Side-chain variants of a minibinder against a flavin reductase like protein

A surface that mixes lysines and arginines with aliphatic and aromatic side chains poses an awkward chemical problem: a binder has to cover the greasy groups without leaving the charged ones cut off from water or polar partners. The site here is such a surface, formed by helices and loops of a flavin reductase like domain-containing protein from Bacteroidota. The binder has 82 residues.

Target sequence: MKRPWNIISPPVYSLLTYDEQGKVNMNICTYVSAVSMKPKMYSIAIDYTTKTYKNLEKSSKVVLQLLSASNLKVIRKLGKISGKLFDKDRYLNSYNLLQSWKDYNVLKDTCALIELEKKSVVNNHGDHAIFFFDVTGFKTISEKNVLSFQDLVDNRIIL

Starting binder: LSVDDLDPDFRRRIDELAAEYQRRIGVRSITYRYFRNPAGKPVVLFEVRGPSIDMDALWEFLDRLQDLFEPTPIYFFIELRQ

Predicted starting complex, target first:
Amino acid sequence: MKRPWNIISPPVYSLLTYDEQGKVNMNICTYVSAVSMKPKMYSIAIDYTTKTYKNLEKSSKVVLQLLSASNLKVIRKLGKISGKLFDKDRYLNSYNLLQSWKDYNVLKDTCALIELEKKSVVNNHGDHAIFFFDVTGFKTISEKNVLSFQDLVDNRIIL
Amino acid sequence: LSVDDLDPDFRRRIDELAAEYQRRIGVRSITYRYFRNPAGKPVVLFEVRGPSIDMDALWEFLDRLQDLFEPTPIYFFIELRQ
Repeated sequence: MKRPWNIISPPVYSLLTYDEQGKVNMNICTYVSAVSMKPKMYSIAIDYTTKTYKNLEKSSKVVLQLLSASNLKVIRKLGKISGKLFDKDRYLNSYNLLQSWKDYNVLKDTCALIELEKKSVVNNHGDHAIFFFDVTGFKTISEKNVLSFQDLVDNRIIL
Repeated sequence: LSVDDLDPDFRRRIDELAAEYQRRIGVRSITYRYFRNPAGKPVVLFEVRGPSIDMDALWEFLDRLQDLFEPTPIYFFIELRQ
């Protein structure tokens, strides 16, 4: 029997961030909620130990990418390979997986792109900080084939 | 768990694949360990060590590992190290 938080399979996102050198980083995240309508806001929980967290300490503008089933191959590589030597920016560019949207280098074939500006962060005794963002722009691409957490489990992409 | 708990035939296939791709990726070593994660899932973690990595060969390794592990309940992951 599934634990309570695994009964409903959430959509899968990737949060696009940039490092100090302007290189793209992308994670896999599901702790994502819309938390205000006016202004439109999202909360995103980010593990303290990640490059995404480090990038968010120095930058406030990011893109939340609602992933599609077409992104599964990319996400498999991002989920199965780790370490400093994995240059995600080089991988994404070399395989022509990015496109321009506004001034960002975003994944192709996503369901939606949501431009966010960091407004605050709440630290706590758990392993994730909770970041709050205002929505500053968006584009809906496809309402179908949203990548689900169950798809990641079925493909053994996550632990 | 440890590597010695893997099915011997499966372990041999892992060793052969790791040796092939150590040469093709051009890294100093590929080693692995076998353990249960906090959720109790069986995991093989490959540690790929070297100062530089042929990424195309690495993607082939990933694809071959995917095929090898697919009929099993075992997860695998790759960590790139210096």

Nothing here has been assayed; the structures and all effects on binding are computed predictions. Each mutant is made from and compared with the parent sequence, meaning the best design up to that point.

Predicted binding verdict for I78V in the binder: worsened. I78, on the binder's third strand, pairs its backbone with those of target K80 and S82 and rests its side chain against target I81. Valine keeps the pairing but no longer reaches I81, which suggests that the extra carbon of isoleucine supplies useful packing.

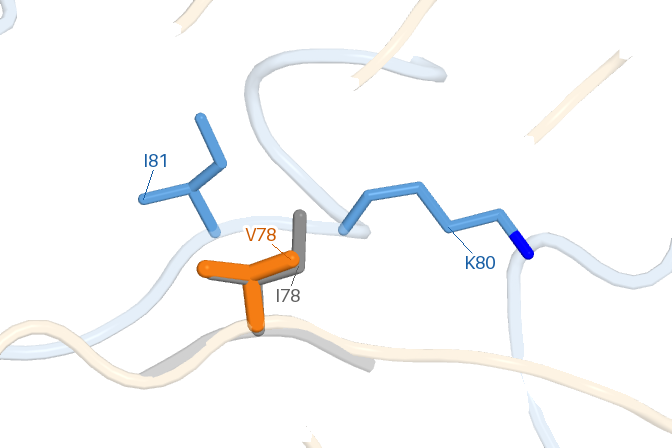
I78V beside target K80 and I81, with the old side chain in gray, the new one in orange and target residues in blue. Each close-up shows one of several predicted models, with close polar atoms joined by dashes; the discussion ignores those that don't recur across predictions.

From what the model says, I74Y likely has little effect on binding. This binder loop residue hydrogen bonds to target R156 through its backbone, and tyrosine does the same. The ring adds no target contact, and the mutation is not kept.

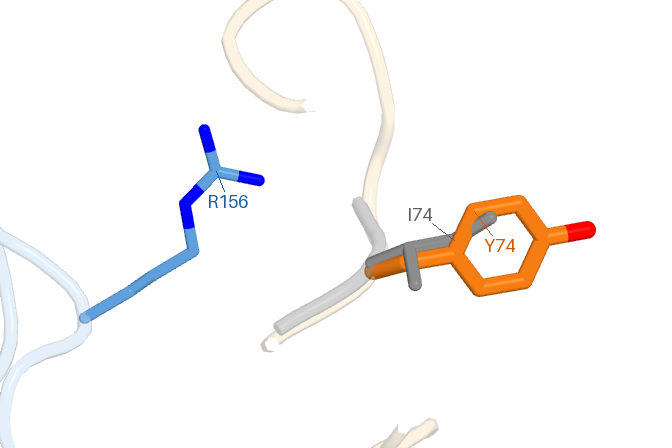
I74Y with target R156.

Annotation for I53Y: predicted to enhance affinity. Isoleucine in this binder loop only leans on target L85. Tyrosine preserves that contact and hydrogen bonds to the backbone of target L85 and D87, while its own backbone bonds to target R90. A side chain that offers both a nonpolar face and a hydroxyl plausibly suits this target loop. I53Y enters the parent sequence.

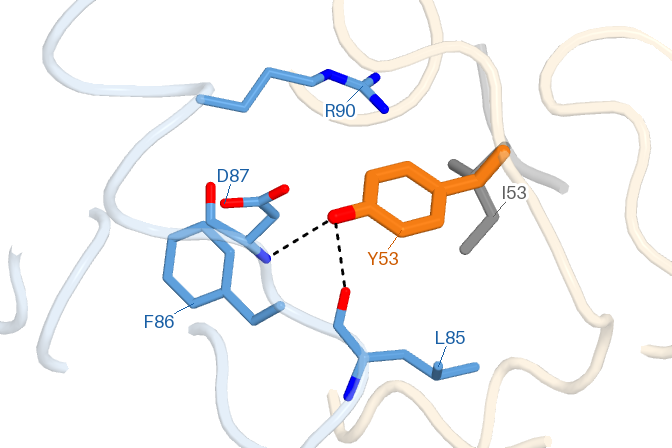
I53Y among target L85, F86, D87 and R90.

The D56V mutant is entered as an impaired binder, by prediction. D56, on the binder's second helix, accepts a hydrogen bond from target Y95. Valine has no acceptor and only grazes the tyrosine, so it probably gives up a polar contact for very little packing.

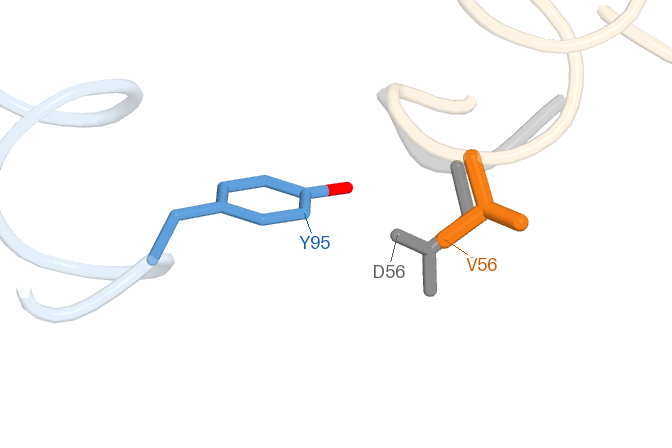
D56V next to target Y95.

Computed binding verdict for F69H: greatly worsened. The backbone of binder F69 hydrogen bonds to target R156, whereas histidine holds no lasting target contact. Binder T72 also loses its bond to R156, and binder F76 its packing against target K80. Since the original contact uses the backbone, the phenyl ring may act indirectly by holding this part of the binder in shape.

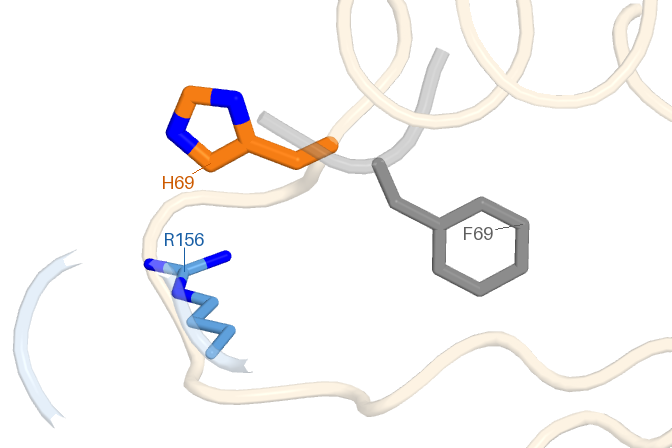
F69H with target R156.

According to the model, T72W likely leaves binding about where it is. Threonine and tryptophan make the same backbone hydrogen bond from this binder loop to target R156. A new bond between binder Q66 and target R76 brings no evident benefit, and T72 stays.

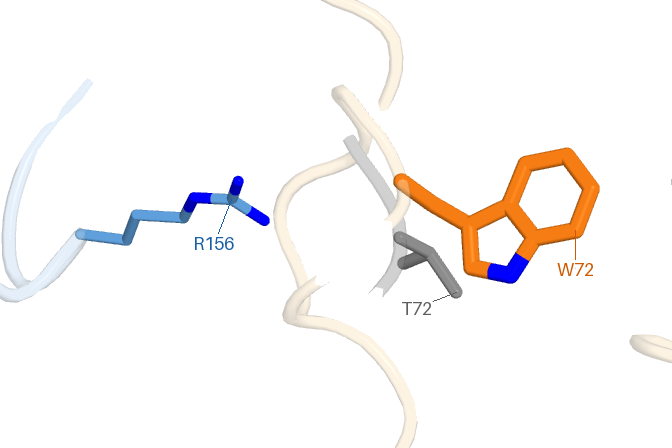
T72W near target R156.

Annotation for L80E: expected to reduce affinity. Binder L80 lies against target I81, L85 and F86 and pairs with the backbone of target S82. Glutamate keeps the pairing, touches target G83, L85 and F86, and bonds to the backbone of target K84 and L85. However, it leaves I81, and binder Y53 loses its bonds to target L85 and D87. The new polar contacts apparently fail to repay these losses and the cost of a charge among nonpolar groups.

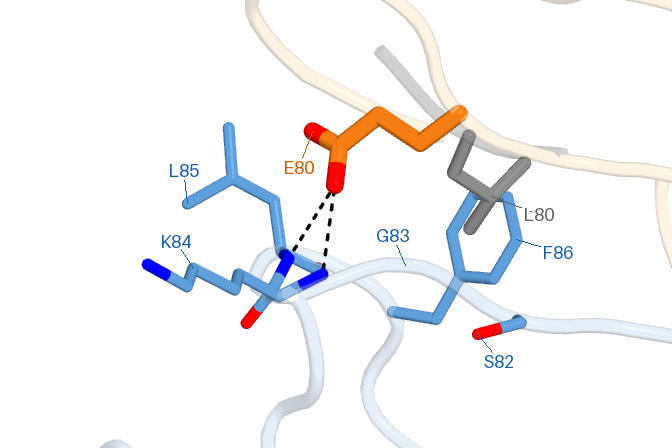
L80E with target S82, G83, K84, L85 and F86, the old binder laid onto the new pose.

The entry for V43F reads: predicted to be an impaired binder. Both valine and phenylalanine, on the binder's second strand, touch target L159, and no other contact changes. The contacts do not explain the decline.

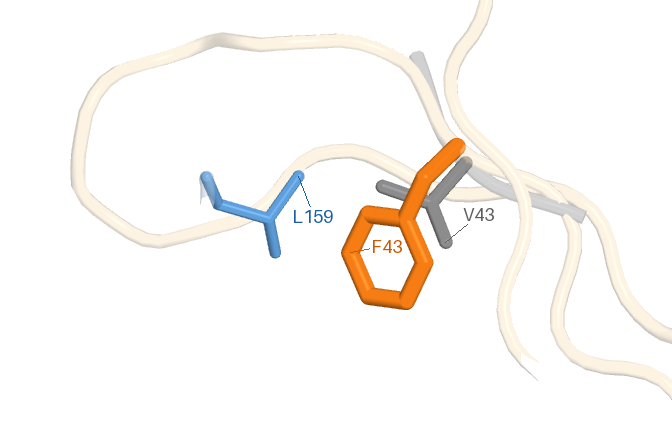
V43F beside target L159.

Modelled binding verdict for I78Y: much worsened. Tyrosine retains the backbone pairing with target K80 and S82 and the contact with target I81. Binder L80 gains a backbone bond to target L85, while binder V43 parts from target L159. These shifts hardly account for so large a drop, though the ring may fit poorly in a space suited to isoleucine.

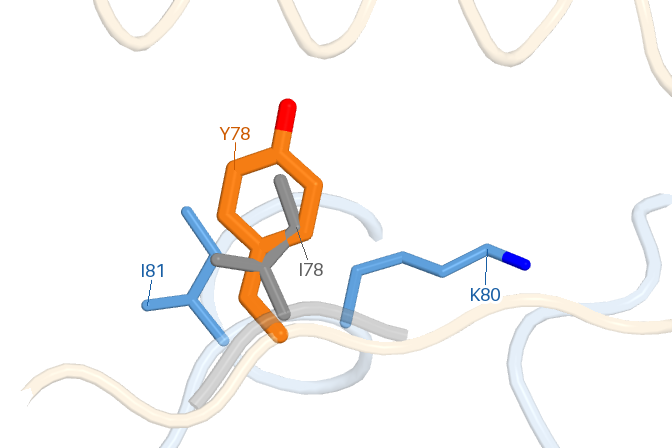
I78Y with target K80 and I81.

The model indicates that L62W likely diminishes binding sharply. Leucine on the binder's second helix touches target K80, and tryptophan spreads across target R76, K77 and K80. Binder Y53 and L58 gain packing too, but hydrogen bonds vanish from binder W59 to target Y95 and from binder F69 to target R156, as does the contact of binder V43 with target L159. The bulky indole seems to push the surrounding interface out of position.

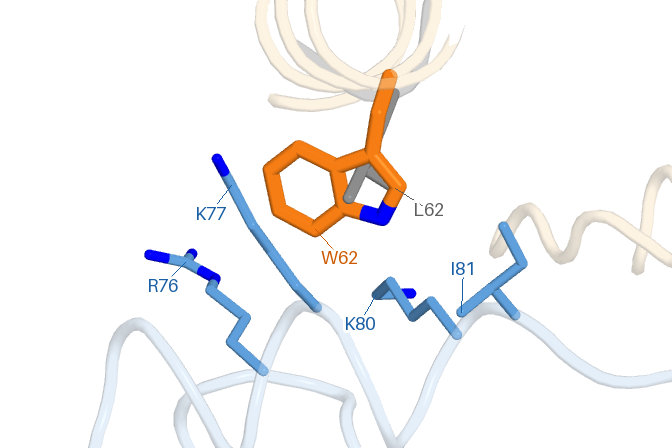
L62W among target R76, K77, K80 and I81.

Annotation for F76D: about affinity-neutral in the prediction. The backbone hydrogen bond from this binder strand residue to target K80 persists, while ring packing on that lysine gives way to a salt bridge. Binder L62 and Q66 also pick up contacts. Lysine offers both a hydrocarbon stem and a charged tip, so the exchange may be roughly even. The parent sequence keeps F76.

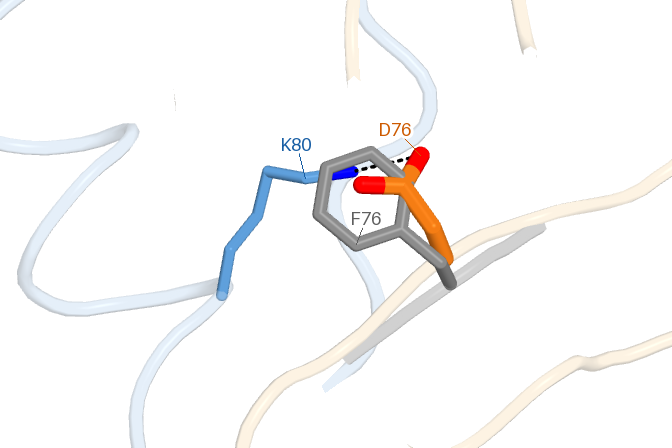
F76D next to target K80.

M55E goes down as a predicted impaired binder. Methionine on the binder's second helix lies along target R90, Y91 and Y95. Glutamate still touches the tyrosines and forms a salt bridge with R90, while binder V43 loses target L159. Stripping water from a carboxylate beside aromatic rings may cost more than the salt bridge returns.

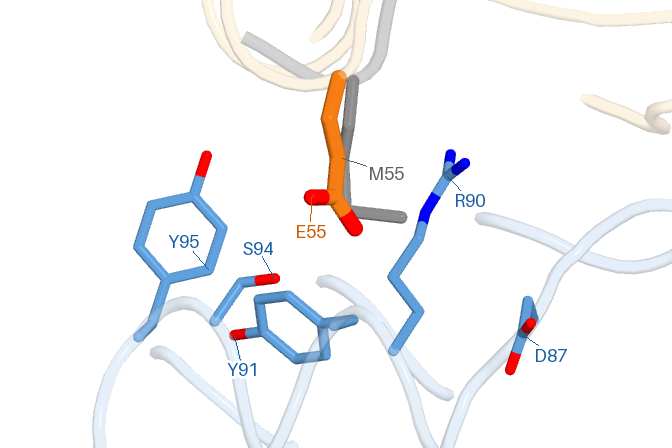
M55E among target D87, R90, Y91, S94 and Y95.

Predicted binding verdict for L80F: worsened. Phenylalanine reproduces leucine's packing on target I81, L85 and F86 and its backbone pairing with target S82. Nearby, binder Y53, M55 and L58 gain contact with F86, but Y53 loses both its packing and its hydrogen bond with L85. As with L80E, disturbing Y53 may be part of the penalty.

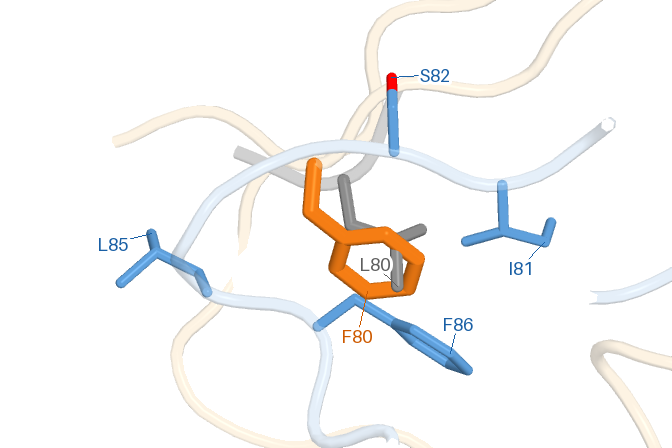
L80F with target I81, S82, L85 and F86.

From what the model says, I78H likely weakens binding severely. Isoleucine provides backbone pairing with target K80 and S82 and packing on target I81, but the histidine mutant cannot be placed reliably on the target, so its contacts are unknown. Taken with valine and tyrosine, it suggests that this position is demanding about both shape and nonpolar character.

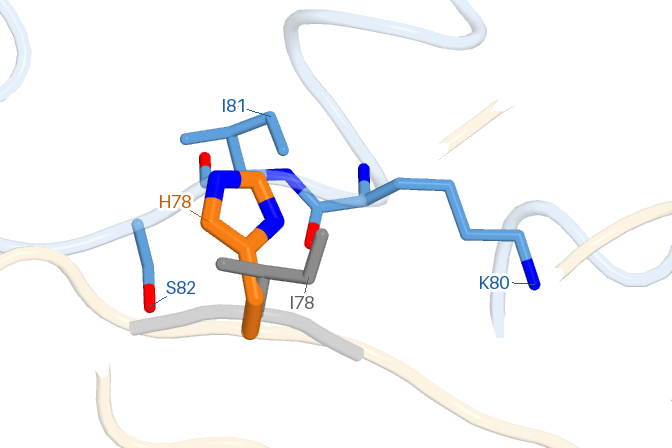
I78H laid onto the earlier design's pose, with target K80, I81 and S82.

Annotation for W59I: computed to enhance affinity. Tryptophan on the binder's second helix touches target K77, I81, F86, Y91 and Y95 and hydrogen bonds to Y95. Isoleucine keeps only the packing on K77, Y91 and Y95. Binder L58 now reaches I81 and F86, and binder M55 trades Y95 for F86, although binder L62 leaves target K80. The smaller residue may let its neighbours settle onto the nonpolar patch. W59I joins I53Y in the parent sequence.

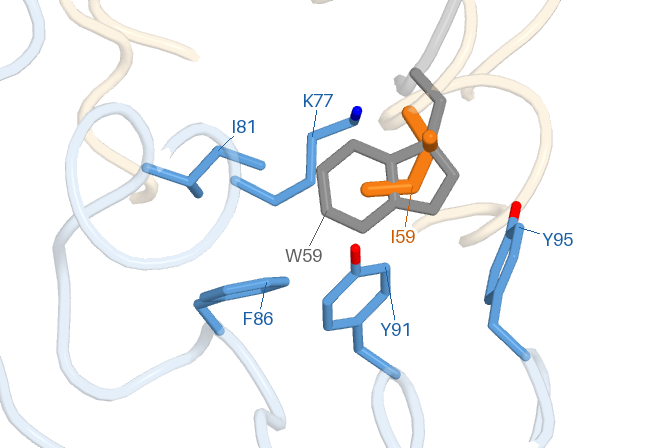
W59I among target K77, I81, F86, Y91 and Y95.

The entry for M55F reads: predicted to be a strongly impaired binder. Like methionine, phenylalanine contacts target F86, R90 and Y91. Binder I59 and L62 gain packing, but binder Y53 loses its bond to the backbone of target D87, and binder L80 separates from target I81. A rigid ring probably cannot adapt to this space as a flexible chain does.

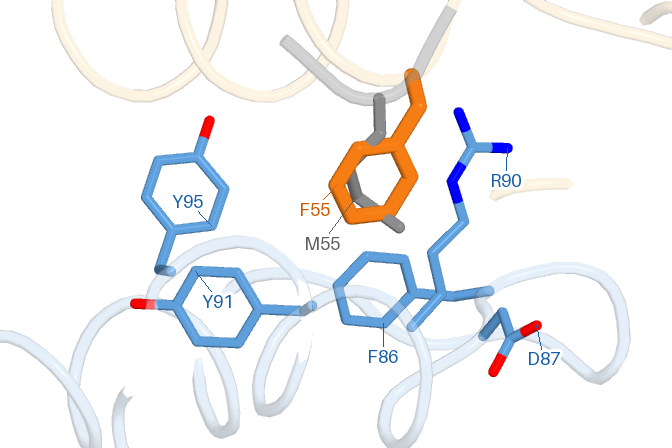
M55F with target F86, D87, R90, Y91 and Y95.

Modelled binding verdict for M55Y: greatly worsened. Tyrosine keeps methionine's contacts with target F86, R90 and Y91 and adds a hydrogen bond to the Y91 backbone. Binder D56 exchanges its bond to target Y95 for a salt bridge with R90, and binder I59 moves from target K77 and Y91 to F86. Again, a ring here appears to displace useful neighbouring contacts.

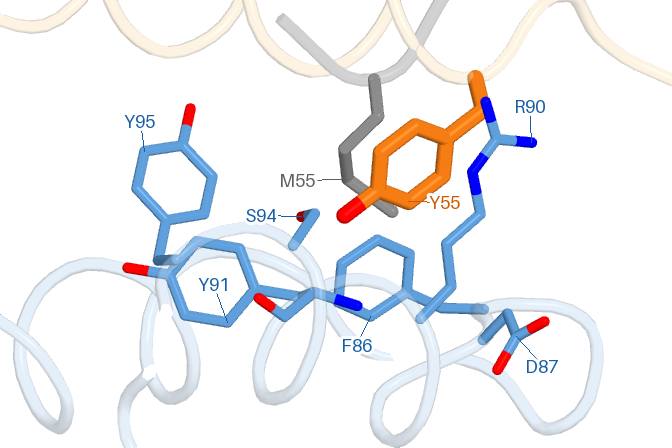
M55Y with target F86, D87, R90, Y91, S94 and Y95.

The best design of the series is I53Y+W59I. It is predicted to bind far better than the starting binder, and its interface is modelled with confidence.

Final binder: LSVDDLDPDFRRRIDELAAEYQRRIGVRSITYRYFRNPAGKPVVLFEVRGPSYDMDALIEFLDRLQDLFEPTPIYFFIELRQ

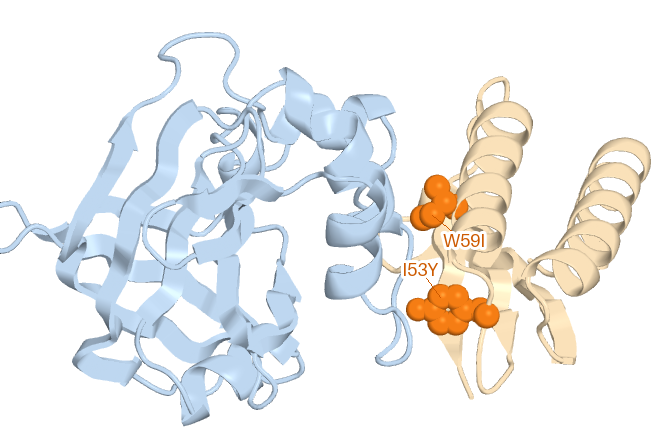
The whole final complex, with the target in pale blue, the binder in pale orange and the side chains changed by I53Y+W59I as orange spheres.

The predictions favor a binder whose third strand pairs with the backbone of target K80 and S82, with binder I78 and L80 covering the nonpolar patch of target I81, L85 and F86. In the binder loop, they favor tyrosine at 53, which both packs against the target and bonds to its backbone. Along the binder's second helix they prefer moderately sized nonpolar residues (M55, I59 and L62), with D56 as a hydrogen bond partner for target Y95. Binder F69 and V43 are worth retaining, though the reasons are less clear. Binder positions 72, 74 and 76, which hydrogen bond through their backbones, each tolerate the replacement tried.

The changes to avoid in the binder, by these predictions, are aromatic rings at 43, 55, 62, 78 and 80, glutamate at 55 or 80, valine at 56 or 78, and histidine at 69 or 78. An added hydrogen bond or a larger side chain tends not to help at this site when it dislodges the contacts around it.